# Designing a minibinder against a DUF4440 domain-containing protein

The target is a DUF4440 domain-containing protein from a Cyclobacteriaceae bacterium.

Target sequence: MKRITYLMMLAAFAFSCVPEDKFDKATIEQEVRLMLNAYDDSVRTKGLEGEFDFLDNSDEFYWVPPGYKYAINFDSVASILRQTAPQLSYITNEWDTLRVQALSKNYASFSGVVKSVVVTSSNDTIRTKLSETGLAVKRKTGWKLLSGQTNVVR

Starting binder: MLFFGGEGALAEYAAALDDEQFPAFRRFARRYLRRLREQGIRVDPDQLSEESREAYQELEREVR

This is the structural model for those sequences.
């Protein structure tokens, strides 16, 4: 009687401590993939201003740009993008590789390589690859980039 | 996220771009720095890695 009661109580405690299906992992990962592709489409159609639809404008936002020692906040990222945007006439970014991992119903990590083609306002064409790893967050208005790092790939 | 013109990018793009592409990036970077200066935007060099800071400061001295 007492030993059976212990086993049933331990099993019930173990079940209550295990997070289960609070989210559909495959659905979350698909939503984030769609967002990351929509992000690239927005930049292609709107230029760098198209990034702002997908950046989490909050005090929680931070990013490490190429050549930085540490992360900078949203306002600093926005300043870089605004200063860059007028000098680019055409941008295509495409995910060459992309992995997405759902962490919860509201958070996912991602990592991939972006093939980037830029035409400057001086009609110069530059082709690079960017490596990006970051965290996406689901807000009321959709999935946003919350934090991460961008590197230029050799 | 495209940081093509960020002040830390010059050294990173120098390592990634070949001799045909890098001059085009350097022209862009000079115009980017000129815009910062015209708008009174100051870059804190301590935010940059040592290599990126050196590249930025060299280019900044060329821009008036």
């Amino acid at each position: 009687m007492k030993r059976i009661t212990y086993l049933m109580m331990l099993a019930a405690f173990a079940f209550s401590c295990v997070p289960e299906d609070k989210f559909d992992k495959a659905t979350i990962e698909q939503e984030v993939r769609l967002m990351l592709n929509a992000y690239d489409d927005s930049v292609r159609t709107k230029g760098l201003e198209g990034e702002f639809d997908f950046l989490d404008n909050s005090d929680e936002f931070y990013w490490v740009p190429p050549g930085y020692k540490y992360a900078i906040n949203f306002d600093s990222v926005a300043s870089i993008l605004r200063q860059t945007a007028p000098q680019l006439s055409y941008i295509t970014n495409e995910w060459d590789t992309l992995r997405v991992q759902a962490l919860s119903k509201n958070y996912a990590s991602f990592s991939g390589v972006v093939k980037s083609v830029v035409v400057t306002s001086s009609n110069d064409t530059i082709r690079t690859k960017l490596s990006e790893t970051g965290l996406a967050v689901k807000r009321k208005t959709g999935w946003k980039l919350l934090s991460g790092q961008t590197n230029v790939v050799r | 996220m495209l940081f093509f013109g960020g002040e830390g990018a010059l050294a990173e793009y120098a390592a990634a771009l070949d001799d045909e592409q890098f001059p085009a990036f350097r022209r862009f970077a000079r115009r980017y720095l000129r815009r910062l200066r015209e708008q009174g935007i100051r870059v804190d060099p301590d935010q940059l890695s040592e290599e990126s800071r050196e590249a930025y400061q060299e280019l900044e001295r060329e821009v008036r």

All structures and binding effects described here were predicted by computer, and none was measured in the laboratory.

## The helices and their connecting loops

The first mutant made three changes to the binder, Q21H+F28L+L48Y. Q21 had hydrogen-bonded to the backbone of target R127, F28 had rested on target T84, Q87, L88 and T120, and binder L48 had lain against target Y68. Computed binding went down, so the starting design remained the parent, the best design so far. H21 touched target I126 and R127 without the hydrogen bond, L28 no longer reached T84, and Y48 kept Y68. The lost bond or the smaller side chain at 28 could have been responsible.

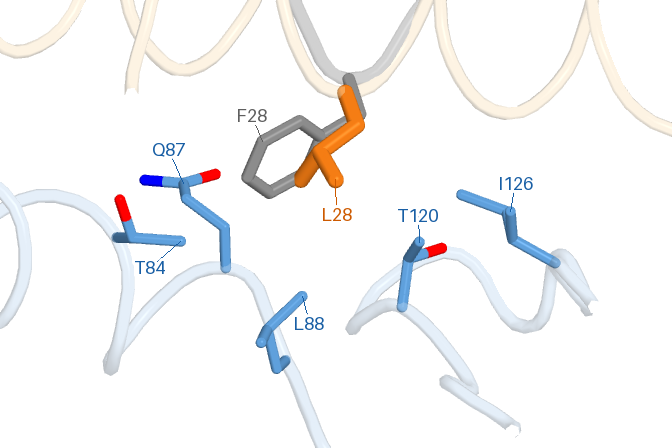
F28L near target T84, Q87, L88 and T120, with the old side chain in gray, the new one in orange and target residues in blue. In every panel, a dashed line is a polar contact in that particular model; the text follows the consensus of the predictions, so the two can differ.

In A9Y+Y13S+L17W, binder A9 had only grazed target P66, Y13 had covered target T128 and V152, and L17 had met target I126 and T128. Here too, computed binding went down. Y9 reached P66, T128 and V152 and made hydrogen bonds, but S13 and W17 were left with glancing contacts. The new tyrosine apparently could not make up for the packing lost at the other two positions.

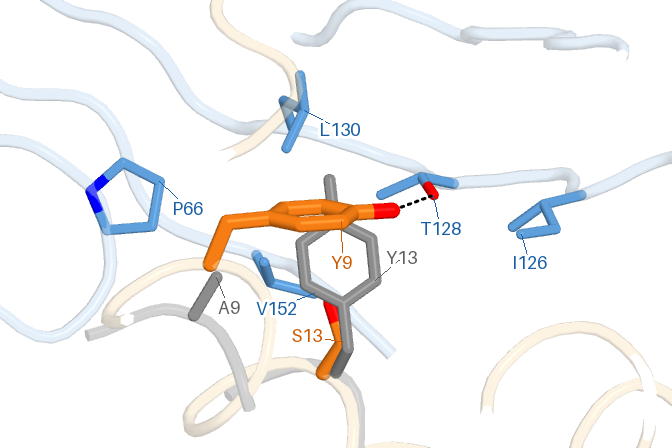
A9Y and Y13S with target P66, T128 and V152.

Next came L2V+Y13L+Q39E. Binder L2 had sat against target L48 and I91, Y13 against T128 and V152, and Q39 had hydrogen-bonded to target Q83. The combination sent computed binding down. V2 and L13 kept their partners, while E39 had no lasting contact. The missing Q83 bond may have mattered, as may the thinner packing of two smaller side chains.

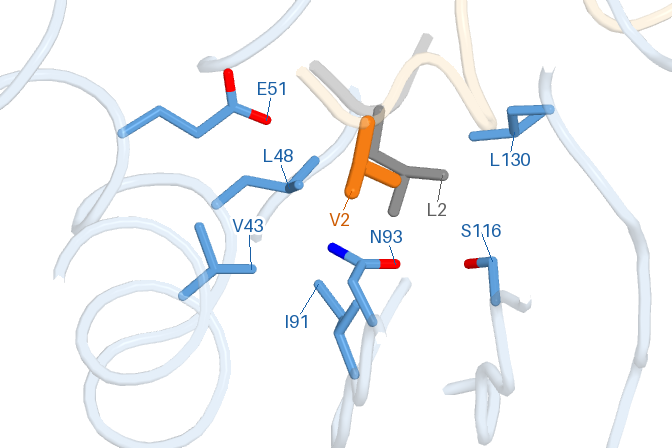
L2V beside target L48, E51 and I91.

## The N-terminal pocket and the edges of the site

M1D replaced the binder's first residue, which had nestled among target E51, L55, F61 and W63, its backbone hydrogen-bonded to target Y39 and E132. Computed binding went down. D1 lost those contacts and lay near target D40 and E132, and neighbouring L2 lost its hold on target L48 and E51. The likely cost was trading hydrophobic burial for repulsion between carboxylates.

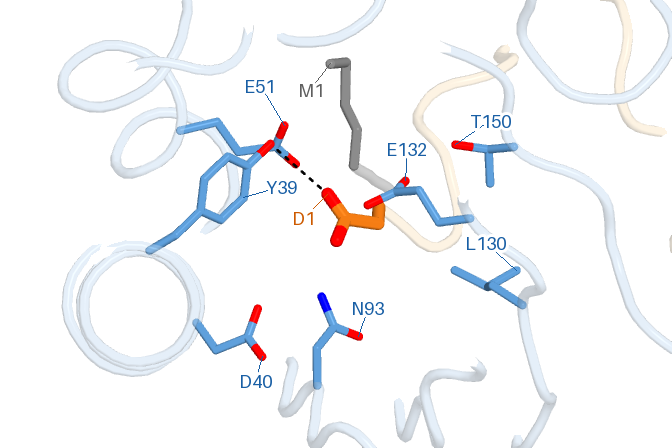
M1D among target Y39, D40, E51 and E132.

R31S shortened a residue in the binder's second helix that had hydrogen-bonded to target S122. Computed binding went up, and this mutant became the parent. S31 bonded to target Q87 instead. A short hydroxyl side chain gives up less freedom on binding than a long arginine, which may explain the advantage.

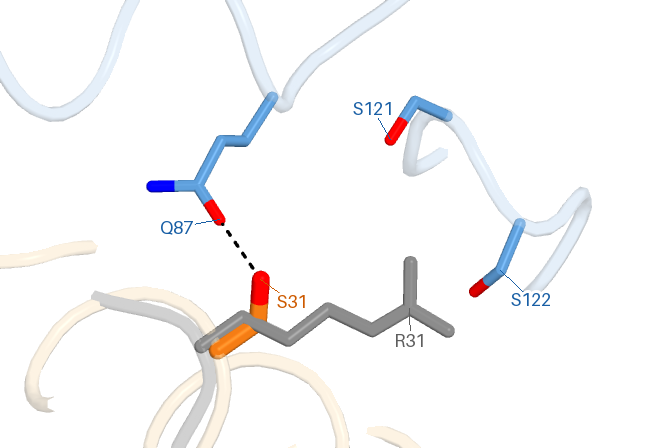
R31S with target Q87 and S122.

The following mutant was F3R+E12A+A15I. Binder F3 had been enclosed by target W63, P65, P66, V77, I80 and T150. E12 had touched target P66, G67 and V152, and A15 had met target R154, partly through a backbone hydrogen bond. Computed binding went down against the new parent. R3 turned toward target D40 and E132 to form salt bridges, and L2 shifted into the space it left. A12 lost G67, and I15 made no persistent contact. The rearranged N-terminus was the main suspect, though three simultaneous changes could not establish that.

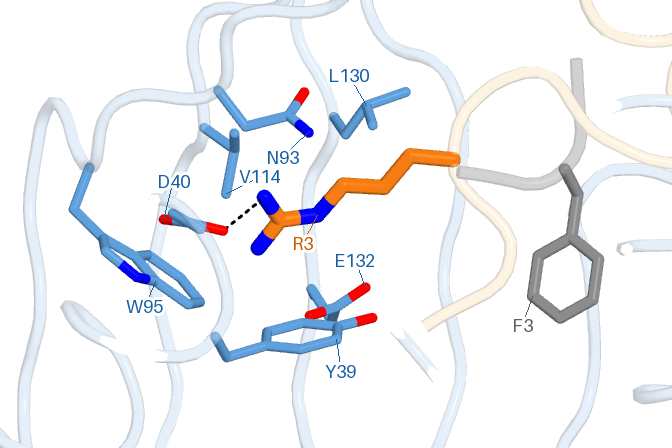
F3R, from the triple mutant, with target D40, V114, L130 and E132.

F3R was then made alone, removing the ring that lay between target W63, P65, P66, V77 and I80. Computed binding went down sharply. The arginine again paired with D40 and E132 and lay along target V114 and L130, while binder L2 left target L48 and I91. The salt bridges evidently did not repay the loss of a buried phenylalanine and the displacement of its neighbour.

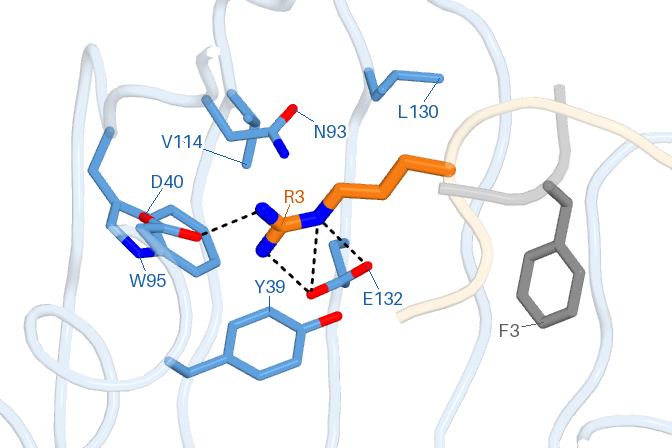
F3R alone, with target D40, V114, L130 and E132.

A15I was also tried by itself, at the first-helix position where alanine had touched and backbone-bonded to target R154. This time computed binding went up, and the parent now carried R31S+A15I. I15 lay against R154 without that hydrogen bond, and binder A9 picked up target P66. Isoleucine probably offered more surface to the aliphatic stem of the arginine. A useful change had been hidden within the earlier triple mutant.

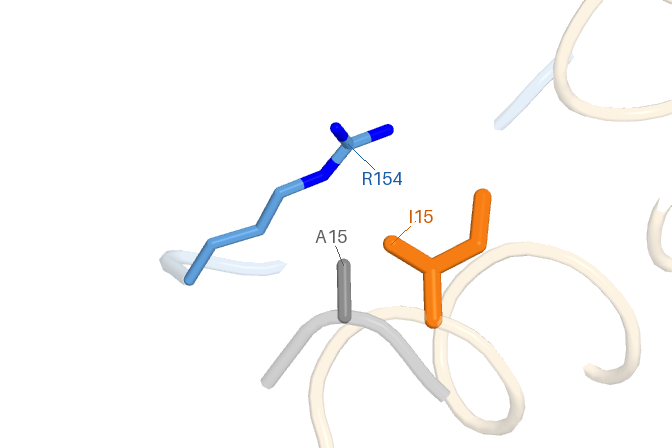
A15I beside target R154.

Q21R+R34E+S49T changed two backbone-binding residues and one that was away from the target. Binder Q21 had bonded to the main chain of target R127, S49 had paired backbone to backbone with target G67, and R34 had no regular partner. Computed binding went up, and all three changes were carried forward. R21 and T49 preserved the hydrogen bonds, E34 stayed clear of the target, and T49 added contact with target K69. Threonine's extra methyl group was a plausible contributor, but no change was tested separately.

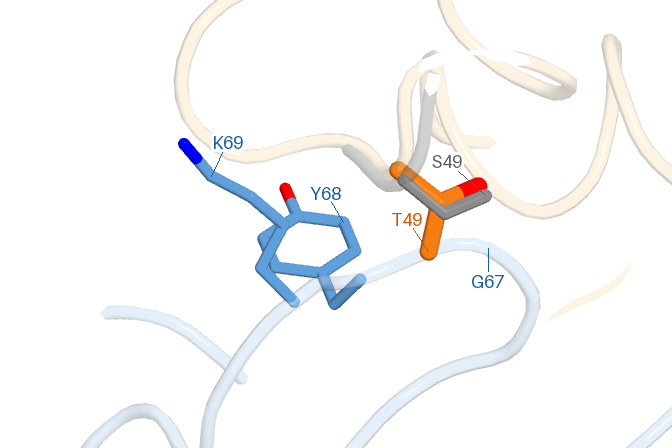
S49T alongside target G67, Y68 and K69.

## The second helix and the N-terminal loop

F25M altered a second-helix residue that had only brushed target I126. Computed binding went down by a wide margin. M25 actually made firmer contact with I126, so its own contacts did not explain the result. Elsewhere, binder L2 lost target I91, F3 lost T150 and Y13 lost T128. Perhaps the phenylalanine had supported the binder's fold and so positioned these residues.

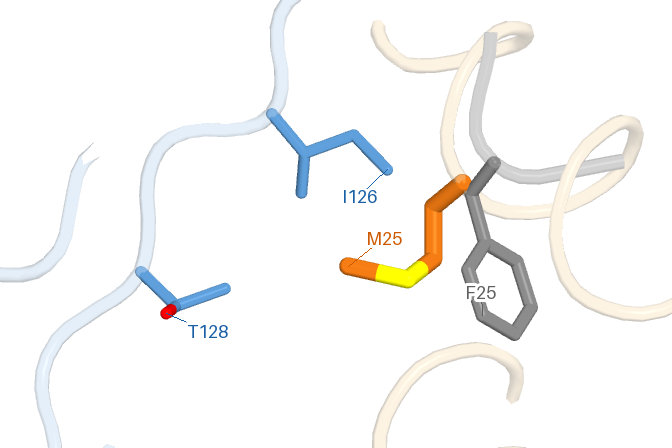
F25M near target I126 and T128.

In L17A+F28Y+L48D, binder L17 had rested on target I126, F28 on target Q87, L88 and T120, and binder L48 on target Y68. Computed binding went down steeply. The complex could not be modelled reliably, leaving no new contacts to interpret. Each change made a hydrophobic contact residue smaller or more polar, and together they may have removed too much support.

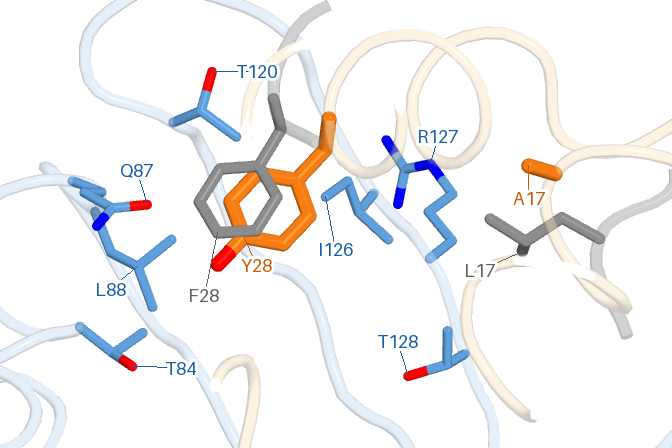
F28Y and L17A with target Q87, L88, T120 and I126.

M1Q+F3Y+S52V involved both ends of the interface sequence. Binder M1 had lain against target L55, F61 and W63, F3 had filled its pocket by target W63, P65 and V77, and S52 had touched target G67. Computed binding went a long way down. Q1 moved to hydrogen-bond with target Y39 and D40, Y3 shifted toward target E51, I80 and L81, and L2 left its usual site. V52 still touched G67. The added polar groups probably favored a different arrangement of the N-terminus, at the expense of its hydrophobic fit.

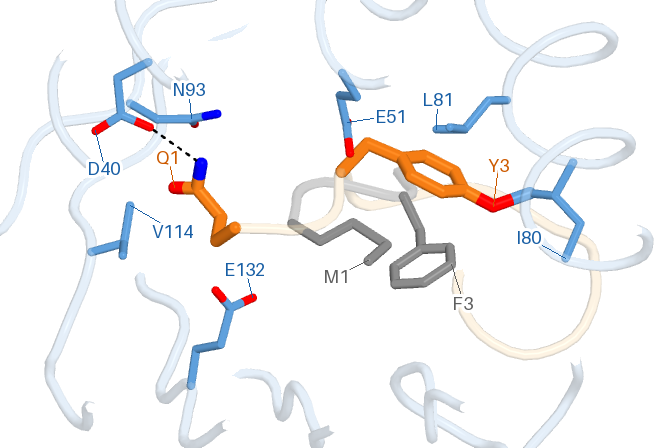
M1Q and F3Y among target D40, E51, I80, L81 and E132.

L2Y enlarged the binder residue that had contacted target L48, I91 and L130, with a backbone hydrogen bond to target E51. Computed binding was essentially unchanged, and the parent kept its leucine. Y2 retained the backbone bond but reached toward target Y39, V43, N93 and V114 and hydrogen-bonded to D40. Binder M1 and F3 kept their contacts. There seemed to be room here for a large side chain to trade one set of partners for another.

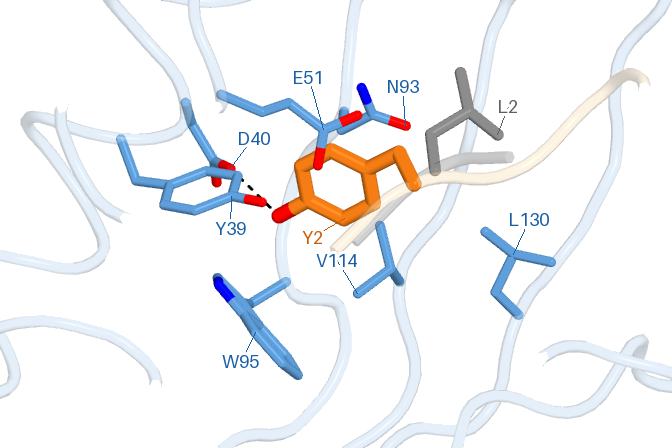
L2Y with target Y39, D40, E51, N93 and V114.

A16I+F28I+I41M kept all three binder positions hydrophobic. A16 had touched target R154, F28 had covered target Q87, L88 and T120, and I41 had met target Q83. The result was a large step down in computed binding, with no trustworthy placement of the binder on the target. Beta-branched isoleucines suit helices less well than alanine and cannot mimic a flat ring, so shape may have been the problem. Every mutant that replaced F28 had fared worse than its parent, but always with other changes present.

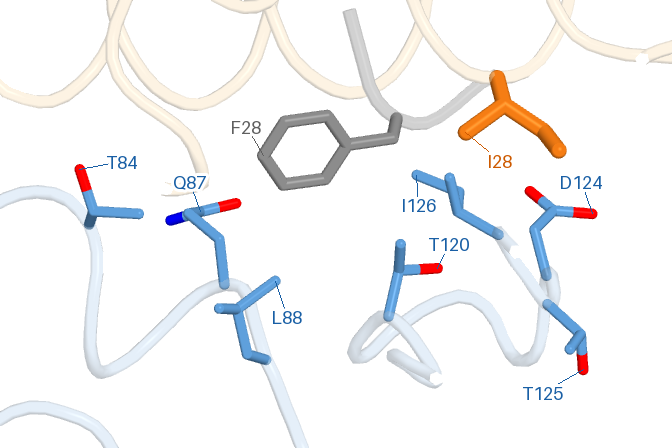
F28I near target T84, Q87, L88 and T120.

## The W63 pocket and R154

F3R was repeated on the current parent, where the phenylalanine still sat among target W63, P65, P66, V77, I80 and T150. Once more, computed binding went down sharply. R3 formed the same salt bridges to target D40 and E132, and binder L2 abandoned target L48 and I91 for P65 and V77. Improvements elsewhere had apparently not made the ring dispensable.

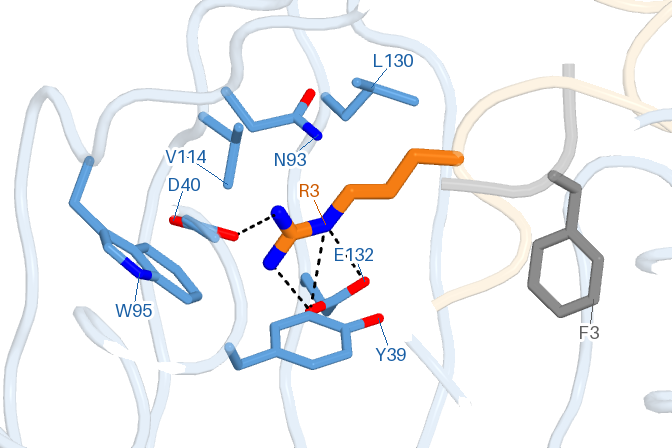
F3R in the later parent, with target D40, V114, L130 and E132.

L2I+F3E+E51D put the opposite charge at position 3. Binder L2 had met target L48, I91 and L130, F3 had occupied the W63 pocket, and binder E51 had formed a salt bridge with target R154. Computed binding went far down. I2 made only faint contacts, E3 retained just target P65 and I80, and the shorter D51 no longer held R154. A carboxylate in a hydrophobic pocket was a likely cause, though the other losses could have contributed.

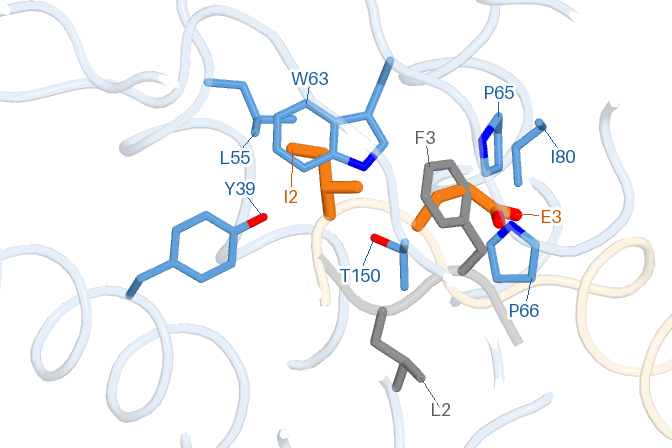
F3E and L2I with target W63, P65, P66 and I80.

I15A returned the binder isoleucine lying against target R154 to alanine. Computed binding went down markedly, and the parent was kept. A15 scarcely reached R154, and binder Y32 lost a hydrogen bond to target Q83 and its packing against Q87. The reversal agreed with the earlier single change, suggesting that bulk at position 15 helped seat the binder.

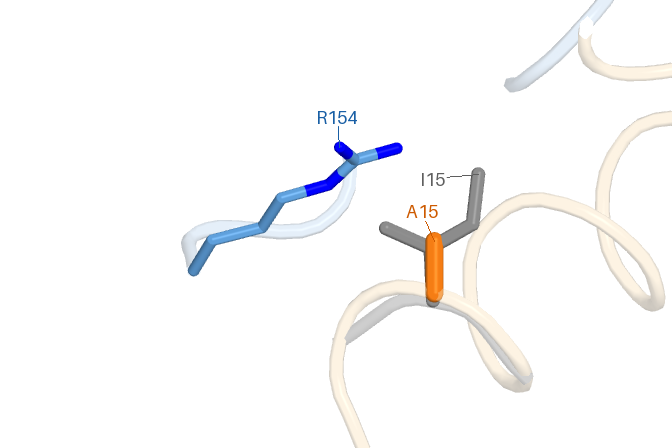
I15A beside target R154.

## What the target wants from a binder

The best design carried A15I+Q21R+R31S+R34E+S49T. Its computed binding was far above that of the starting design, and its interface was predicted with confidence.

Final binder: MLFFGGEGALAEYAIALDDERFPAFRRFARSYLERLREQGIRVDPDQLTEESREAYQELEREVR

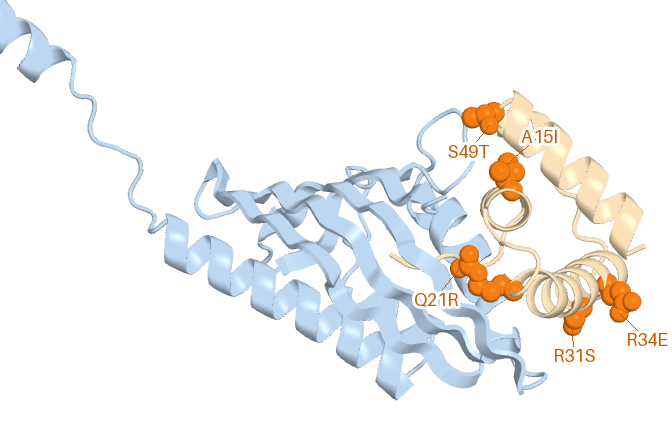
The whole final complex, with the target in pale blue, the binder in pale orange and the side chains that differ from the start as orange spheres.

The predictions favor a hydrophobic N-terminus, with binder M1 against target L55, F61 and W63, and above all F3 among target W63, P65, P66, V77 and I80. Position 2 accepted either leucine or tyrosine. They also favor isoleucine over alanine at binder position 15, against target R154, and serine over arginine at 31, bonded to target Q87.

Binder F25 appears worth keeping despite its marginal contact. Evidence from combined changes also supports Y13, L17 and F28 as large side chains facing the target, R21 bonded to the backbone of target R127, T49 along target G67 and K69, and a glutamate at 51 that reaches target R154.

The main things to avoid, on these predictions, are an acid at binder position 1 and charge at position 3. Target D40 and E132 offer salt bridges nearby, but each mutant that formed them gave up the phenylalanine's packing and was predicted to bind less well.